# Substitutions in a nanobody against a DtxR-type helix-turn-helix protein

The target is an HTH dtxR-type domain-containing protein from the Terrabacteria group.

Target sequence: MESKKYSESLENYLEAICMHGGINVRSIDLAKQLKVSRASVNKAINTLIEEGLVEKELYGDISLTPKGKEISHKILWKHNLLKSFLINILKVEPEIANEEACGIEHSISDETGRKLEKFMEQLKTE

Starting nanobody, numbered sequentially along the chain: QVQLVESGGGLVQPGGSLRLSCAASGSDIINLVMGWYRQAPGEQRESVASMISAVLTSYADSVKGRFTISRDNAKNTVALQMNSLKPEDTAVYYCHAWDFLTPSGPEYWGQGTQVTVSS

Predicted starting complex, target first:
């Protein structure tokens, strides 16, 4: 499912929408989380609608389509994996680990992520 | 056919605390994007806290630092610890989930639990 790659900015919006539950997400909450203007959020949301990844609800709330849910979860899987590796294996401070996982996740392939996941599972010996 | 059952709501004074719990059945919560929404009278339902994994959480700006979402995989429950409660936190709180393994499937909602913050 890695046949299409979206810009890092658009992937960050998908991630944020998914993190807010993925359904009936308000643009103001996205603007605050991503530290951007409401206008920037609206522009990104329009692009995501054109790509079939989100839709606007009756009162302007934002919801992921099934395609959007699949892609955003895949992105968040890498984020969770990398953050866990940084915190639990490398002992990086959690706030820093969260920021660094965000920066790294868009730069590694799914194959690399699966190999990292397998390596981490072997370390548990359970 | 996931079912969500909330508990823990009630009446509390400003500055007080409550702990909401959501028990899930019909699916393992490790396969769910889960969280809490709330709806005050005359307002739209809004996202409060969401959990994708044990370490990946998000909060509405209005509750950051006061609310903590957590899960217990063995009990298949998600909890919302609400501290420093304010009158504006008064709402019906709903547990919400969707299964990321079947994204085209339905979303699930609990029946809601009332939280009232007043003197």
């Amino acid at each position: 499912m890695e046949s299409k790659k979206y810009s890092e900015s658009l992937e960050n919006y998908l991630e944020a929408i998914c993190m807010h539950g993925g359904i009936n997400v308000r643009s103001i909450d996205l603007a605050k989380q991503l530290k951007v203007s409401r206008a920037s959020v609206n522009k990104a949301i329009n692009t995501l609608i054109e790509e079939g990844l989100v839709e606007k609800e009756l009162y302007g709330d934002i919801s992921l389509t099934p395609k959007g849910k699949e892609i955003s979860h895949k992105i968040l899987w890498k984020h969770n994996l990398l953050k866990s590796f940084l915190i639990n294996i490398l002992k990086v401070e959690p706030e820093i680990a969260n920021e660094e996982a965000c920066g790294i996740e868009h730069s590694i392939s799914d194959e690399t992520g699966r190999k990292l996941e397998k390596f981490m599972e072997q370390l548990k010996t359970e | 056919q996931v079912q969500l059952v909330e508990s823990g709501g009630g009446l509390v004074q400003p500055g007080g605390s409550l702990r909401l719990s959501c028990a899930a059945s019909g699916s393992d919560i490790i396969n769910l994007v889960m969280g809490w929404y709330r709806q005050a009278p005359g307002e739209q339902r809004e996202s409060v806290a969401s959990m994708i994994s044990a370490v990946l959480t998000s909060y509405a700006d209005s509750v950051k630092g006061r609310f903590t979402i957590s899960r217990d995989n063995a009990k298949n429950t998600v909890a919302l610890q609400m501290n420093s409660l304010k009158p504006e936190d008064t709402a019906v709180y709903y547990c919400h989930a969707w299964d990321f393994l079947t994204p085209s499937g339905p979303e699930y909602w609990g029946q809601g639990t009332q939280v009232t913050v007043s003197s």

All structures and binding outcomes here are computer predictions rather than measurements.

## Step 1: Y59->I

The binder's Y59, in CDR2, only grazes the target's H20. Should Y59->I be avoided?

Yes, predicted binding drops, and the model finds no reliable placement for the variant. So faint a contact does not explain the loss. The starting design remains the incumbent, the best so far.

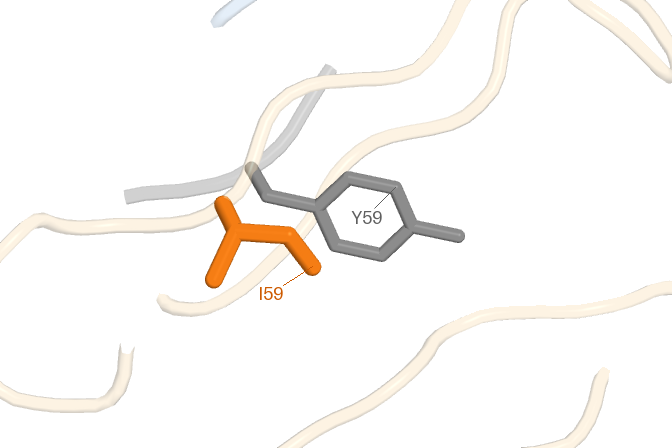
Y59->I, with no target residue near enough to draw; in close-ups the old side chain is gray, the new one orange and target residues blue. Each close-up shows one of several predicted models, with close polar atoms joined by dashes; the discussion ignores those that don't recur across predictions.

## Step 2: P103->A

P103, in the binder's CDR3, rests against the target's helical P66 and E70. What does P103->A do to target engagement?

Engagement is predicted to weaken, and the binding geometry becomes uncertain. Alanine offers less surface and frees the backbone, so proline may be both touching the helix and stiffening the loop.

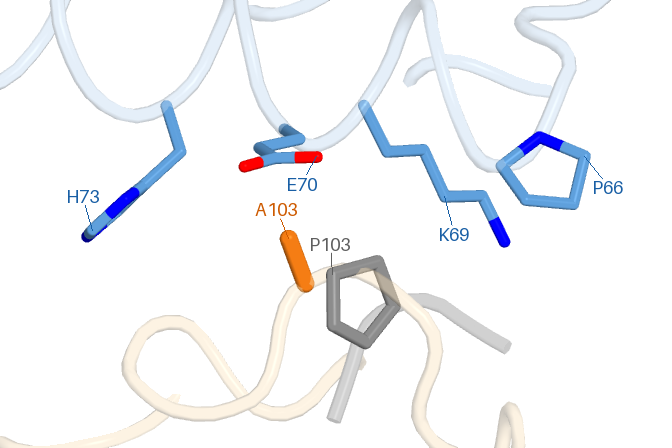
P103->A near target P66, K69, E70 and H73.

## Step 3: S58->I

The binder's S58, in CDR2, lies against the target's M19. Does S58->I leave binding better or worse than the incumbent's?

Worse, by prediction, with no dependable docked structure. Isoleucine might seem a natural partner for methionine, but this spot may only have room for a small side chain.

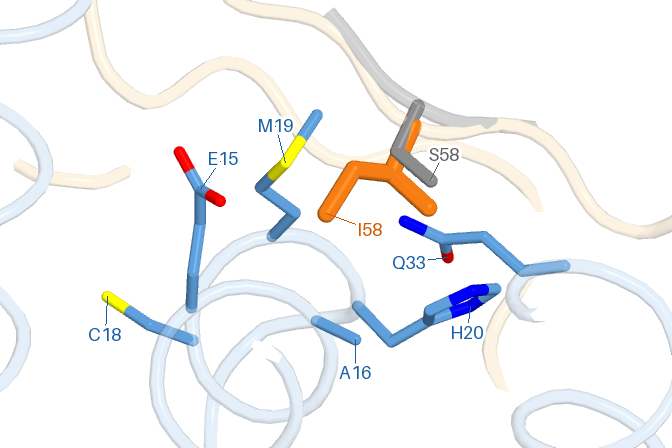
S58->I with target residues including C18, M19 and H20.

## Step 4: V55->A

V55, in the binder's CDR2, just brushes the target's N80. Is it true that V55->A would impair recognition?

True, predicted recognition suffers, and the variant cannot be placed with confidence. Removing side-chain bulk may matter here, though the marginal contact is thin evidence.

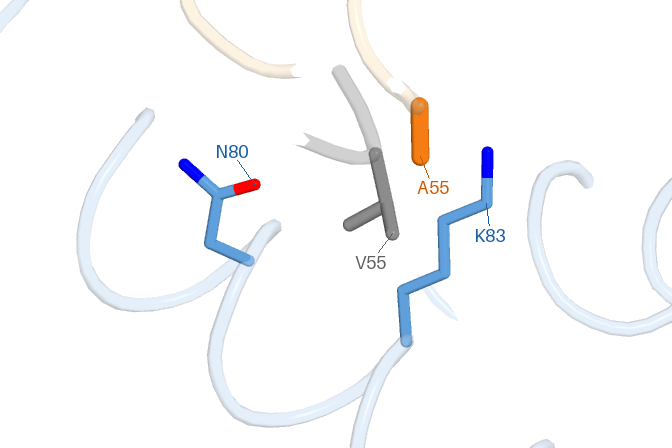
V55->A beside target N80 and K83.

## Step 5: I52->L, V55->K, L56->F and S58->L

In the binder's CDR2, I52 and S58 touch target M19, L56 touches L76, and V55 skims N80. Is replacing all four a gain, a loss or a wash?

A predicted loss, without a trustworthy pose. Leucine at 58 may repeat the crowding suspected in step 3, but any of the four could be responsible.

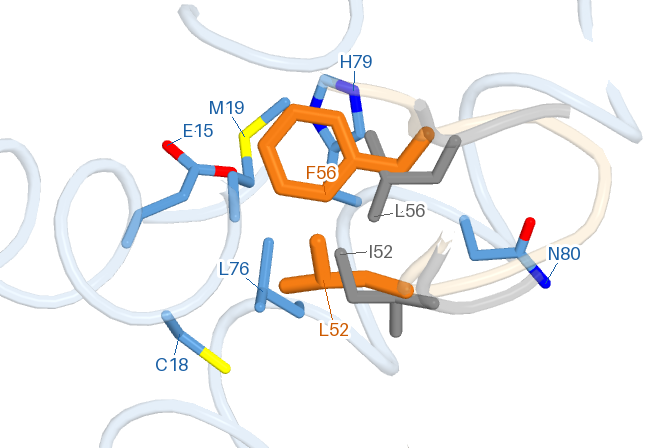
I52->L and L56->F with target residues including M19, L76, H79 and N80.

## Step 6: S53->F, L56->F and P103->K

The binder's S53, in CDR2, has no stable partner, while L56 meets target L76 and P103 meets P66 and E70. How would you characterise binding after these substitutions?

Predicted binding is impaired, and no clear arrangement emerges. Losing the proline was already costly alone, and the two new rings may also fit poorly.

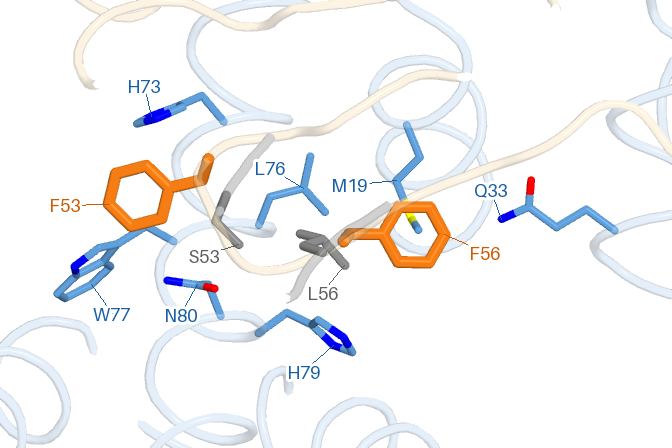
L56->F and S53->F with target residues including L76, W77, H79 and N80.

## Step 7: E107->Y

E107, in the binder's CDR3, leans on the target's I23 and forms a salt bridge with K69. Should E107->Y be avoided?

Yes, computed binding falls, and the pose is left in doubt. Tyrosine has no negative charge to offer the lysine, which is the likely cost.

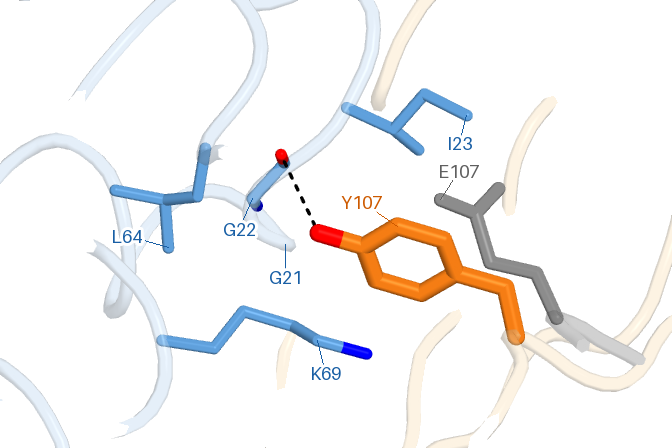
E107->Y with target residues including I23 and K69.

## Step 8: L56->V, S58->D and Y59->H

The binder's L56 sits on target L76, S58 sits on M19, and Y59 is at the edge of H20. What happens to engagement when all three change?

It is expected to weaken, with no convincing complex. Valine shortens a hydrophobic contact and aspartate puts charge beside methionine, but their effects cannot be separated from the histidine's. The starting design is still the incumbent.

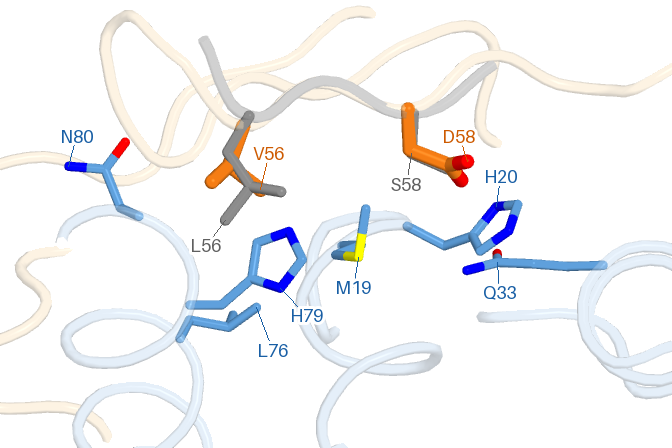
L56->V and S58->D with target residues including M19, H20 and L76.

## Step 9: I29->L, V55->Y, S104->I and E107->D

The binder's I29, in CDR1, makes no lasting contact, and V55 brushes target N80. In CDR3, S104 touches P66, and E107 meets I23 and K69. Is the variant better or worse than the incumbent?

Better in the prediction, so it becomes the incumbent with all four substitutions. L29 stays off the interface and Y55 still only skims N80. I104 offers P66 a more hydrophobic surface, while D107 keeps the salt bridge but loses I23. Better packing with the charge preserved is a plausible reason, though no single substitution can take the credit.

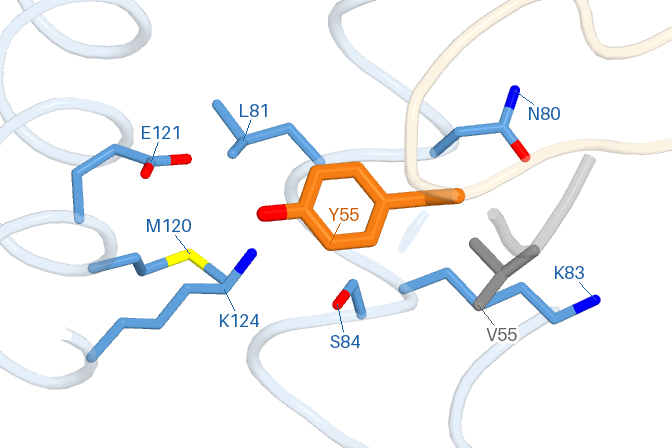
V55->Y with target residues including N80, K83 and S84.

## Step 10: W98->F

W98, in the binder's CDR3, presses on the target's C18 and K69 and hydrogen-bonds to the backbone of G21. Is it true that W98->F would impair recognition?

Not true: predicted recognition improves, and this variant is the new incumbent. F98 gives up the hydrogen bond and nestles among C18, G21, H73 and L76.

Elsewhere, the backbone of binder R45 bonds to target N24, Y55 reaches P94, and S58 meets H20. Binder S50 loses a bond to G21, and H96 and W109 leave I23. The smaller ring probably lets the whole interface settle differently.

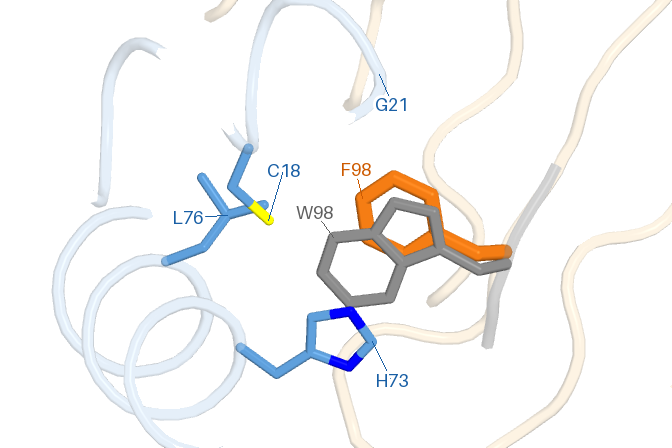
W98->F among target C18, G21, H73 and L76.

## Step 11: T57->S, S58->L, F100->Y and D107->S

The binder's T57, in CDR2, grazes target M19, while S58 bonds to that residue's backbone and touches M19 and H20. In CDR3, F100 lies on L76, W77 and N80, and D107 contacts I23 and pairs with K69. Gain, loss or wash?

A large predicted loss, with no credible pose. The variant removes both a hydrogen-bonding hydroxyl and a salt bridge, echoing steps 3 and 7, although the blame cannot be apportioned.

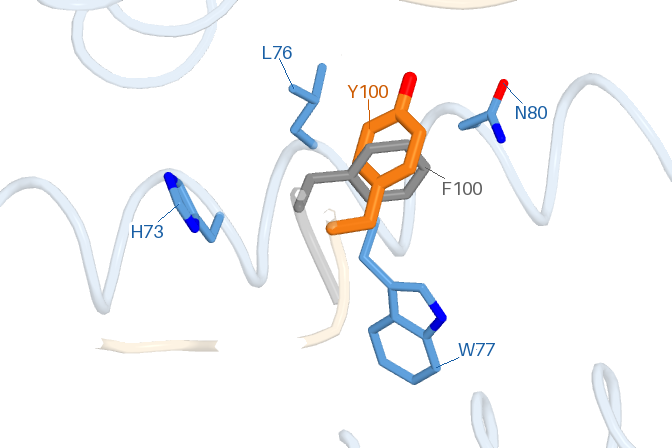
F100->Y beside target H73, L76, W77 and N80.

## Step 12: S50->M, Y55->I, Y59->F and P103->T

The binder's S50, in CDR2, bonds to the backbone of target M19. Y55 lies against K83, I87 and P94, and its backbone bonds to K83. Y59 skims H20, and P103 touches E70. How does binding fare with these four replaced?

Modelled binding is severely impaired, and the nanobody docks differently. M50 meets L76, I55 moves to E117, M120, E121 and K124, F59 has no stable contact, and T103 stays on E70. Losing the serine's bond and the tyrosine's broad face may together dislodge CDR2.

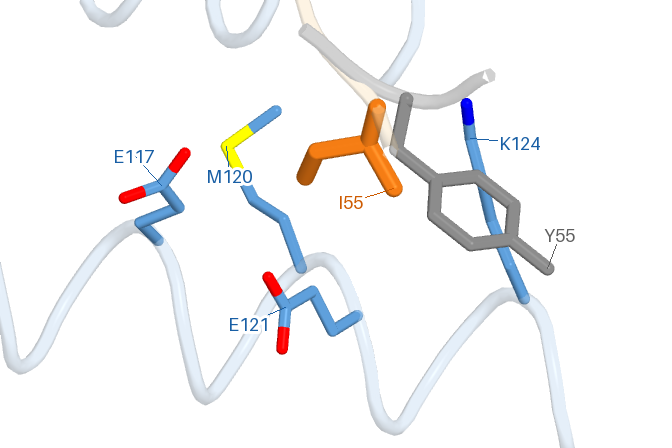
Y55->I with target E117, M120, E121 and K124.

## Step 13: F100->W

The binder's F100 covers the target's helical L76, W77 and N80. Should F100->W be avoided?

Yes, predicted binding declines. W100 keeps L76 and W77 but not N80, and binder F98 loses L76. The larger ring may be disturbing its neighbour's fit.

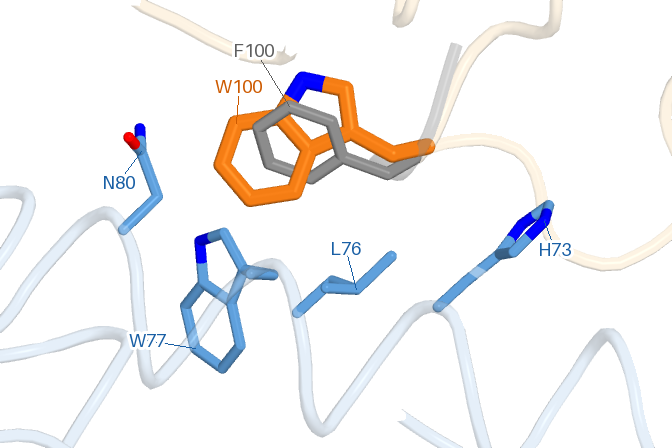
F100->W beside target H73, L76, W77 and N80.

## Step 14: F98->P

The binder's F98 fills the space among target C18, G21, H73 and L76. What does F98->P mean for engagement?

Far weaker predicted engagement, and no reliable placement. Proline probably leaves that space unfilled and may distort CDR3. Of the three residues tried here, phenylalanine appears to be the best size and shape.

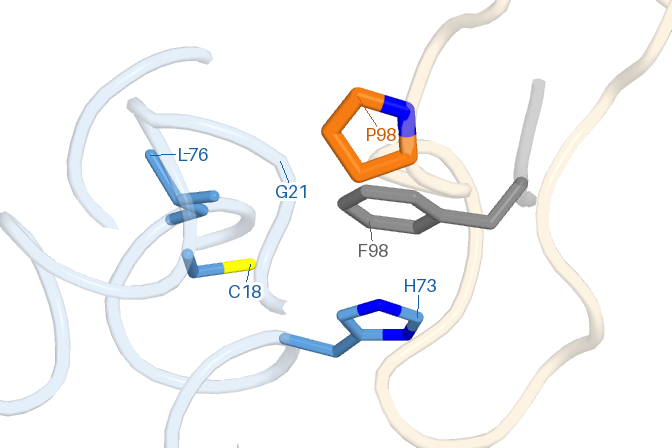
F98->P among target C18, G21, H73 and L76.

## Step 15: M51->Y

M51, in the binder's CDR2, makes only glancing contact with target M19. Does M51->Y leave binding better or worse than the incumbent's?

Better, as computed, and Y51 is carried forward. It has no consistent target contact itself, but binder S53 gains a hydrogen bond to N80. Meanwhile S58 stops packing against M19, and F100 against L76 and N80. The benefit is presumably indirect, perhaps a repositioning of CDR2.

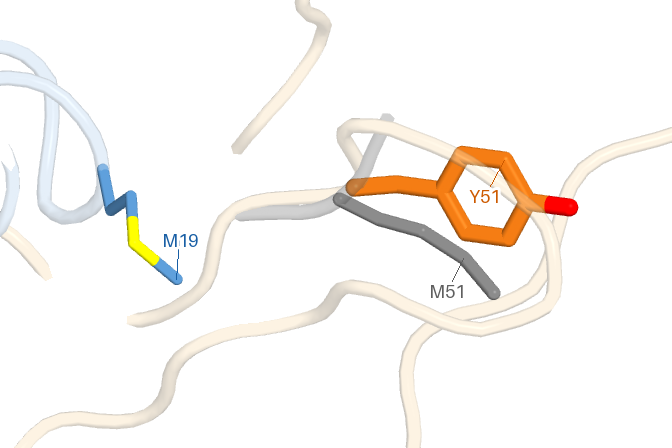
M51->Y near target M19.

## Step 16: D28->M, I30->P and D99->E

The binder's D28 and I30, in CDR1, have no regular target partners, and D99, in CDR3, just reaches target H73. Is it true that these substitutions would impair recognition?

Not true: recognition is predicted to improve, and all three join the incumbent. M28 and P30 remain off the interface, while the backbone of E99 bonds to H73. Binder Y55 trades P94 for S84 and N88, hydrogen-bonding to the latter. Binder L56 leaves M19, and binder Q44 leaves the target's Y59. A shift in the loops may explain the gain, but its source is not isolated.

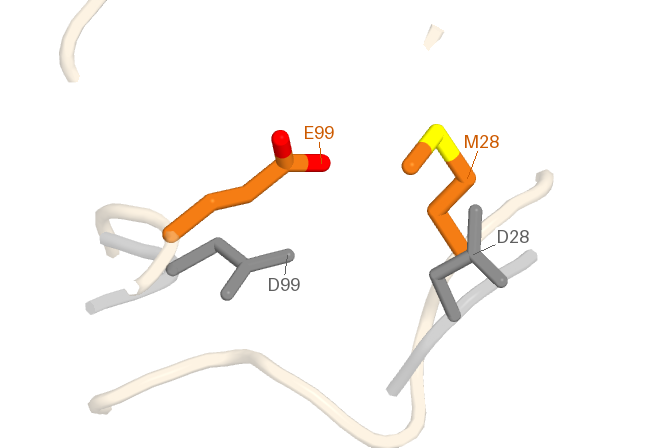
D99->E and D28->M, with no target residue near enough to draw.

## Step 17: Y59->R

The binder's Y59 still only grazes target H20. Is Y59->R a gain, a loss or a wash?

A predicted wash, so the incumbent keeps its tyrosine. R59 touches H20 just as lightly. Isoleucine fared worse here in the starting design, so the position may be sensitive to shape or background.

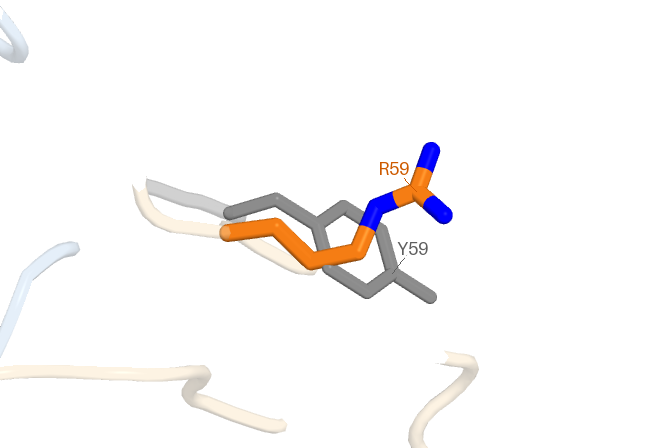
Y59->R, with no target residue near enough to draw.

## What this target wants from a binder

The best design overall comes from step 16 and carries D28->M, I29->L, I30->P, M51->Y, V55->Y, W98->F, D99->E, S104->I and E107->D. Its predicted binding is far better than the start's, and its interface is modelled with confidence.

Final sequence: QVQLVESGGGLVQPGGSLRLSCAASGSMLPNLVMGWYRQAPGEQRESVASYISAYLTSYADSVKGRFTISRDNAKNTVALQMNSLKPEDTAVYYCHAFEFLTPIGPDYWGQGTQVTVSS

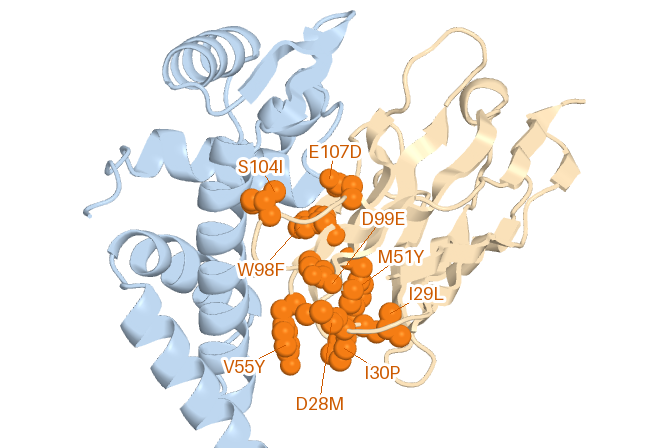
The final complex, with the target pale blue, the binder pale orange and side chains that differ from the start as orange spheres.

In the binder's CDR3, the predictions favor phenylalanine at 98, against target C18 and H73, and at 100, against L76 and W77. They also favor an acid at 107 for K69 and proline at 103. Hydrophobic I104 lies on K69 and E70, though it was never tested alone.

In CDR2, they favor small serines at 50 and 58, which bond to the backbone of target M19. Aliphatic I52 and L56 pack around N80, to which S53 bonds. Tyrosine at 55 spans K83, S84, I87 and N88, and tyrosine at 51 seems to help indirectly.

The unchanged framework also contributes in the model: binder Y37 and S47 bond to the backbone of target I23 and H20 respectively, and E46 forms a salt bridge with R26.

The predictions argue against bulk at binder position 58, tryptophan at 98 or 100, proline at 98, alanine at 55, isoleucine at 59, and losing either P103 or the negative charge at 107.